The target is an HTH araC/xylS-type domain-containing protein from Bacillota.

Target sequence: MSDIDSLRIKKMIDYIHDHYTERLELAPIAKTAGIGERECLRYFQRMIQISPLQYLIKYRVTKGASMLLDDKTCSVSDVSIRCGFDSPSNFIQTFKRFFKCSPREYRKNDLIKI

Starting nanobody, numbered sequentially along the chain: QVQLVETGGGLVQPGGSLRLSCAASGFLVQYQMMGWARQVPGKGLEWVSYIYLDGRAIYQDSVKGRFTISRDNAKSTVYLQMNSLKPEDTAVYYCATSRDLSGDLGEMDSWGQGTQVTVSS

Predicted complex (target, then binder):
Amino acid sequence: MSDIDSLRIKKMIDYIHDHYTERLELAPIAKTAGIGERECLRYFQRMIQISPLQYLIKYRVTKGASMLLDDKTCSVSDVSIRCGFDSPSNFIQTFKRFFKCSPREYRKNDLIKI
Amino acid sequence: QVQLVETGGGLVQPGGSLRLSCAASGFLVQYQMMGWARQVPGKGLEWVSYIYLDGRAIYQDSVKGRFTISRDNAKSTVYLQMNSLKPEDTAVYYCATSRDLSGDLGEMDSWGQGTQVTVSS
């Protein structure tokens, strides 16, 4: 992977991290790297092997997992909103897909089961 | 093509230190869940540590405080710094990655070939 390629993907990812609670738009992501939207999609597929939307969703749910543990008084519904999901149902289904347990179970049982 | 190559294993005395390296190619390590697992002689495969894409690191209780997972994005490399090594840490250590965030060993997408760590007098 070239130094220029690494810089471009980093700029685009940093934008996603700074805006992860907002609606995804490819144009501003690509603009941070000085490239077009099609090229942005190619960078993500080649270097991260998932789309910008898939990466955003994965990042959102990762932040949600941290929120569940950092503030045990925050409801699952509140966490879903804070990390940018449209609904608690969508958050719960996505969380189960990535963590293989519900957000409630995750909060009760530690991060990883062997 | 995704490839993971572990290095840095060896023979060390109890109380000693080793640093394992996992060189990754075909993807960027900072944007995947990365981890270390170990195959202990006579036992199954067990997880050791994971680092998530937001930088949060987690550790098995038996290694917490002694092991540190880290990554160097510029080198596409994940490390496991192992301090205060004990004979029970003797194992083949594997680097792994997954598109999932669960750390479930059965759900890992790619594995390295492993590096032997032997802790013995």

All the structures and binding outcomes here are computed predictions, not measurements.

The first trial swapped L53F in the binder's CDR2, and the predicted interaction with the target was greatly weakened. L53 had rested against the target's Y55, K58 and Y59. The variant could not be placed reliably, so the idea that a rigid ring fitted poorly there is only an inference.

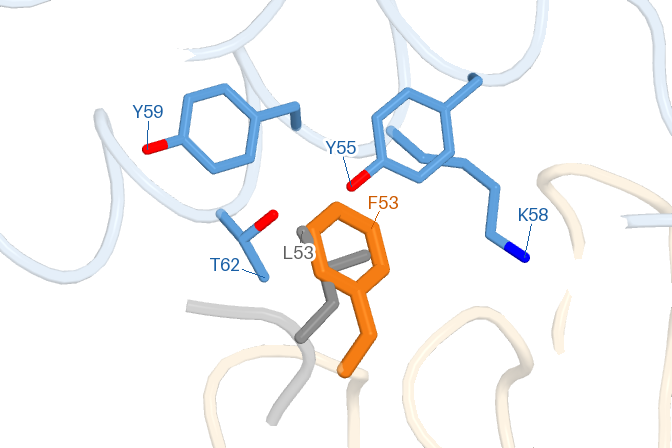
L53F near target Y55, K58, Y59 and T62, with the old side chain gray, the new one orange and target residues blue. Each close-up shows one of several predicted models, with close polar atoms joined by dashes; only those that persist from model to model count as bonds in the text.

The S102F variant, modelled with the target, was seemingly a weaker binder than the starting design. This CDR3 serine had touched target F99 and K100 and made a backbone-to-backbone hydrogen bond with F98. A bulky side chain might disturb that close approach, but the variant's position was too uncertain to tell.

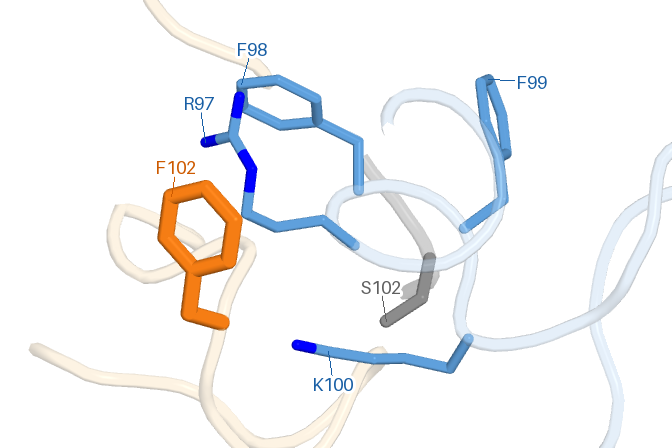
S102F, laid onto the earlier design's pose, with target R97, F98, F99 and K100.

What R56G did to predicted binding was reduce it sharply. In CDR2, R56 had hydrogen-bonded to target S66 and Y106. Glycine has no side chain to reach them and also loosens the backbone. Either could have mattered, as no dependable model of the complex emerged.

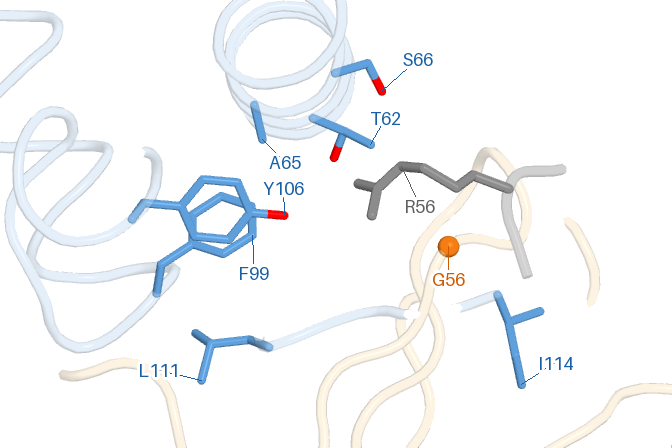
R56G with target T62, A65, S66, F99 and Y106 among the residues drawn.

As for D54N, also in CDR2, the binder ended up with far worse predicted binding. D54 had lain against target T62 and hydrogen-bonded to S66. Asparagine is similar in size but neutral, which suggests the charge mattered, though the variant's contacts could not be established.

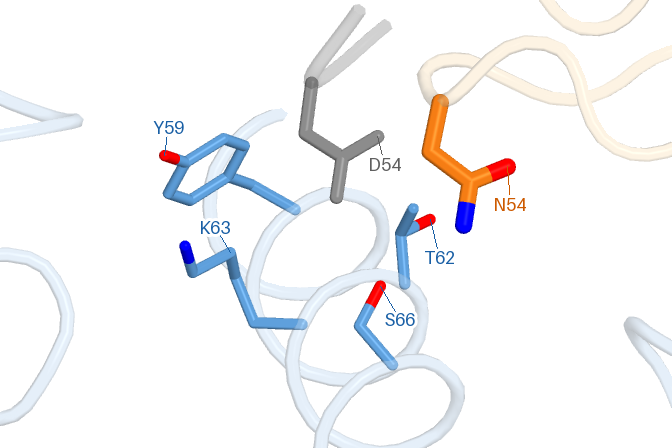
D54N with target Y59, T62, K63 and S66.

With E107D in CDR3, the models suggested the binder may well bind more avidly. E107 had leaned on target K100, which the shorter aspartate only grazed. Elsewhere, binder Y31 gained a backbone hydrogen bond to target K58 and binder D54 met target Y59 and K63, while binder G26 lost its backbone hydrogen bond to target Q49. The benefit may have come from this resettling, since the local contact does not explain it. E107D was carried into the working design.

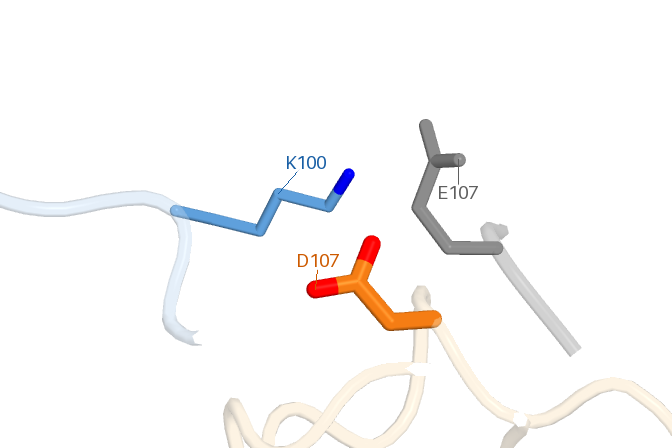
E107D with target K100.

For predicted binding, Y31V in CDR1 was highly beneficial. The tyrosine had been touching target I48 and Y55, with its backbone bonded to K58. Valine kept all of that and also reached I13, so a compact, branched side chain probably suited this hydrophobic patch better than a large ring. Binder D54 also regained its hydrogen bond to target S66, while binder D100 lost its salt bridge to target K100. The working design now carried Y31V and E107D.

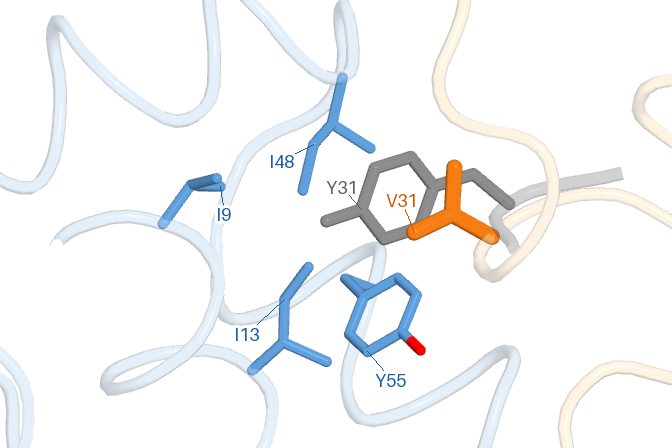
Y31V with target I9, I13, I48 and Y55.

L53F was tried again on this background, and the modelled interaction was much weakened. Leucine had been nestled among target Y55, K58, Y59 and T62, whereas phenylalanine lost Y55. Binder D54 also came away from target K63, and binder R56 from target S66. The ring seemed to fit badly enough to unsettle its neighbours in the loop.

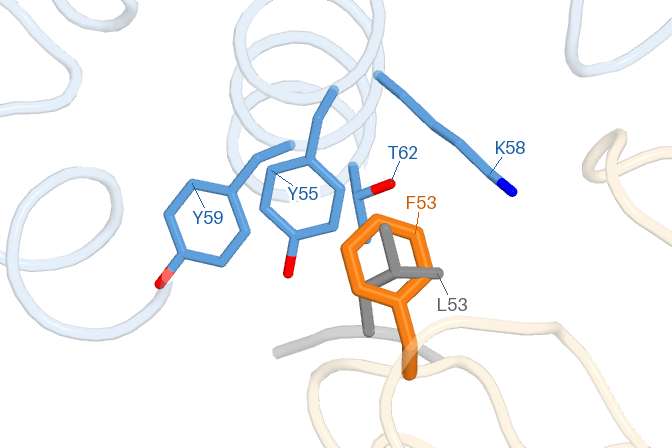
L53F with target Y55, K58, Y59 and T62.

The S102V variant, in its modelled complex, appeared to be a weaker binder than the working design. Valine still touched target F99 and K100, but serine's backbone hydrogen bond to F98 was gone. New contacts of binder W47 with target I114 and binder L101 with target T62 did not compensate. Together with S102F, this suggested that the backbone pairing needed a small side chain.

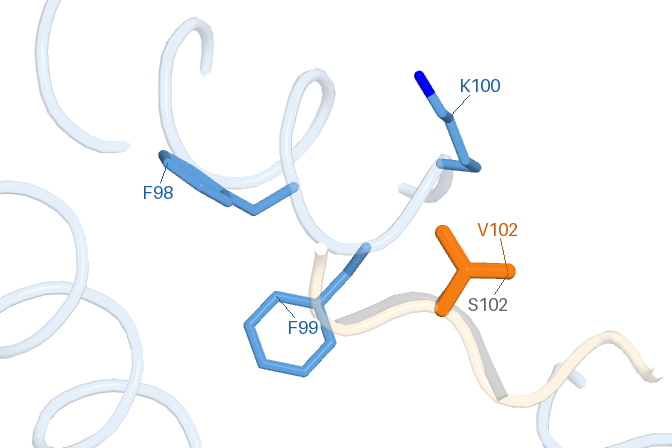
S102V with target F98, F99 and K100.

Relative to the working design, L53Y cut predicted binding heavily. The binder gave up leucine's fit against target Y55, K58, Y59 and T62, and no trustworthy arrangement took its place. Tyrosine presumably shared phenylalanine's shape problem.

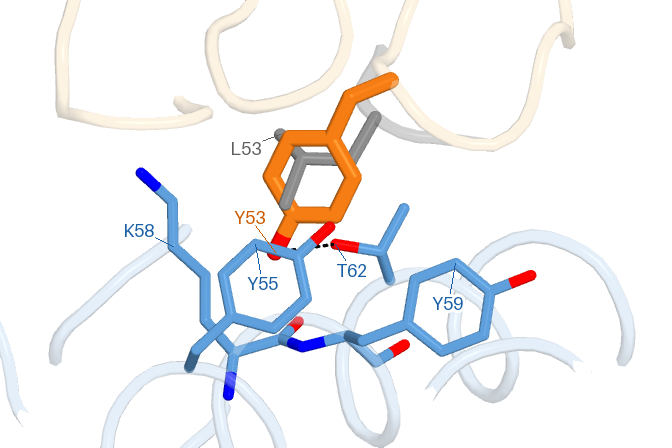
L53Y with target Y55, K58, Y59 and T62.

With R56M, the binder came out worse in the predictions. By now R56 was simply resting on target S66. Methionine kept that contact and added K113. New contacts appeared elsewhere, including a salt bridge from binder D54 to target K63, but D54 lost its hydrogen bond to target S66 and binder L53 left target T62. The mixed changes give no clear cause, though methionine offers little hydrogen bonding to these partly polar surroundings.

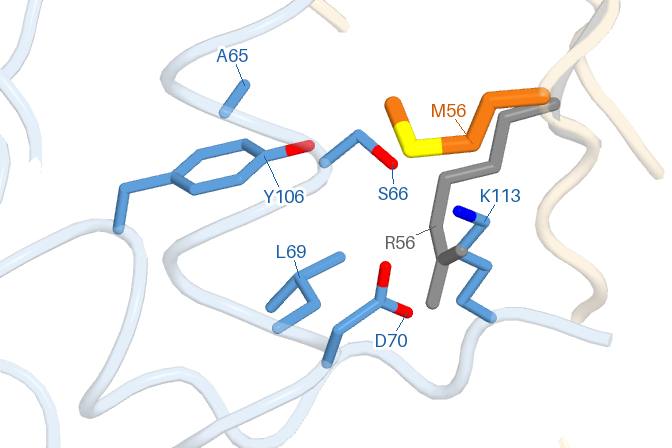
R56M with target A65, S66, L69, D70, Y106 and K113.

With D54Y, the binder was expected to bind far less avidly. Tyrosine retained aspartate's contacts with target Y59, T62 and K63 and the hydrogen bond to S66, and lay against S66 as well. Binder Y52 and R56 even picked up target T62 and L69, respectively, so the contacts do not explain the drop. Like D54N, however, the swap removed a negative charge near target K63, a plausible common cause.

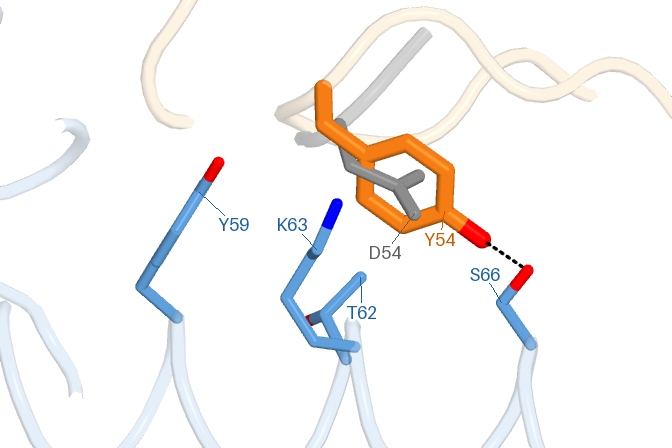
D54Y with target Y59, T62, K63 and S66.

In the predictions, Q32N in CDR1 was essentially neutral. Both amides only brushed target K58, so shortening the side chain had little to disturb. The working design kept Q32.

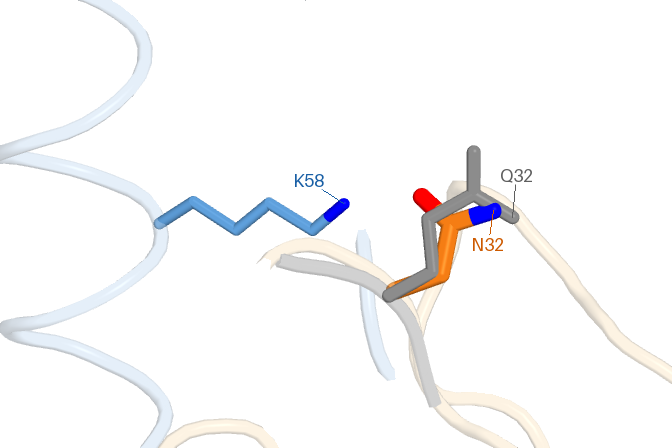
Q32N with target K58.

In the R56H variant, the computed interaction with the target was strengthened. Where arginine had rested only on target S66, histidine settled against T62, A65 and S66 and hydrogen-bonded to Y106. Its compact polar ring apparently combined a close fit with a well-placed hydrogen bond. The gain came even though binder L53 lost target T62 and binder D54 lost its hydrogen bond to target S66. R56H joined the working design.

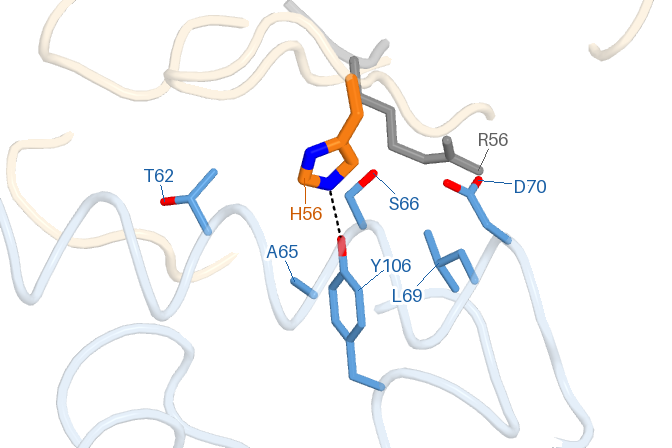
R56H with target T62, A65, S66, L69, D70 and Y106.

Modelled with the target, L53R looked like a far weaker binder. Leucine had still been sitting on target Y55, K58 and Y59, and the arginine variant had no convincing placement. A long, positive side chain is probably ill suited to a site formed by tyrosine rings and a lysine.

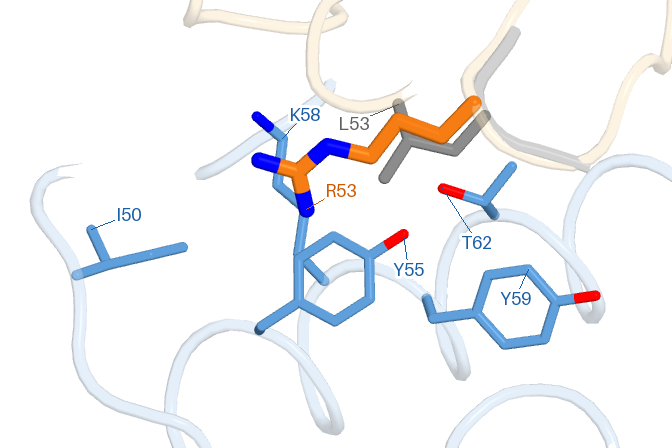
L53R, laid onto the earlier design's pose, with target I50, Y55, K58, Y59 and T62.

What H56Q did to predicted binding was lower it. Glutamine touched target S66 and hydrogen-bonded to S66 and D70, and binder D54 recovered its own bond to target S66. However, histidine's contacts with target T62 and A65 and its bond to Y106 were lost. The ring's fit and its particular partner evidently counted for more than hydrogen bonding in general.

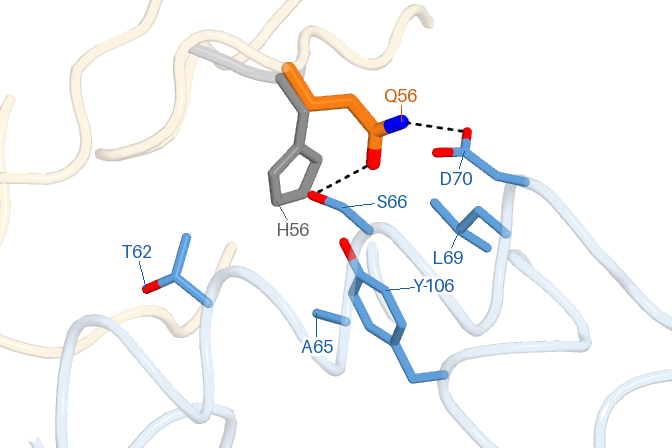
H56Q with target T62, A65, S66, L69, D70 and Y106.

As for I58V in CDR2, the binder was predicted to bind about as well as before. Both side chains only skimmed target L69 and Y106, so trimming a methyl group changed little. The working design kept I58.

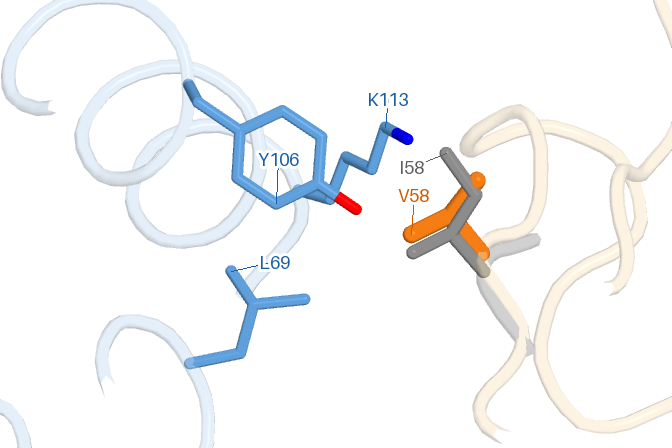
I58V with target L69, Y106 and K113.

The best design overall carried Y31V, R56H and E107D. It was predicted to bind far better than the starting nanobody, and its interface was modelled with confidence.

Final sequence: QVQLVETGGGLVQPGGSLRLSCAASGFLVQVQMMGWARQVPGKGLEWVSYIYLDGHAIYQDSVKGRFTISRDNAKSTVYLQMNSLKPEDTAVYYCATSRDLSGDLGDMDSWGQGTQVTVSS

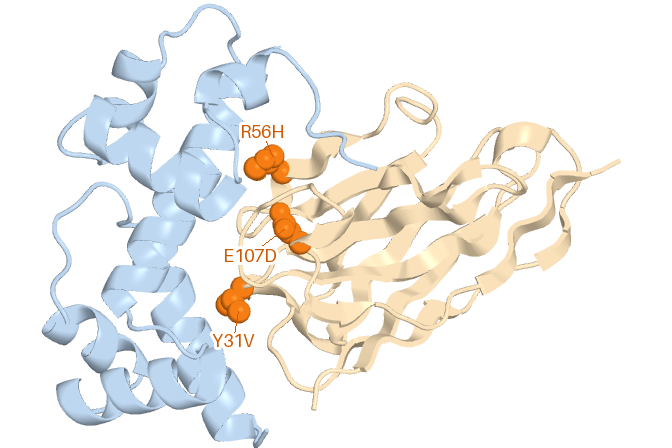
The final complex, with the target pale blue, the binder pale orange and the side chains that differ from the start shown as orange spheres.

For this target, the predictions favor a closely fitting CDR2. Binder position 53 wants leucine against target Y55, K58 and Y59. Position 54 wants aspartate beside target Y59, T62 and K63, probably for its charge, since its hydrogen bond to S66 was dispensable. Position 56 does best with histidine, lying on target T62, A65 and S66 and bonding to Y106.

In CDR1, the models favor compact, hydrophobic valine at 31, against target I48 and Y55, with its backbone bonded to K58. In CDR3, they favor small serine at 102, whose backbone pairs with target F98, and aspartate over glutamate at 107. Other binder residues contributed to the final interface but were never swapped: L28 on target M1 and I9, L101 on target K58, F98 and F99, R99 through a backbone bond to target K58, and framework K64 through a salt bridge to target D110. Peripheral positions 32 and 58 tolerated conservative shortening.

The predictions argue against aromatic rings or arginine at 53, neutral replacements at 54, glycine, methionine or glutamine at 56, and larger hydrophobic side chains at 102.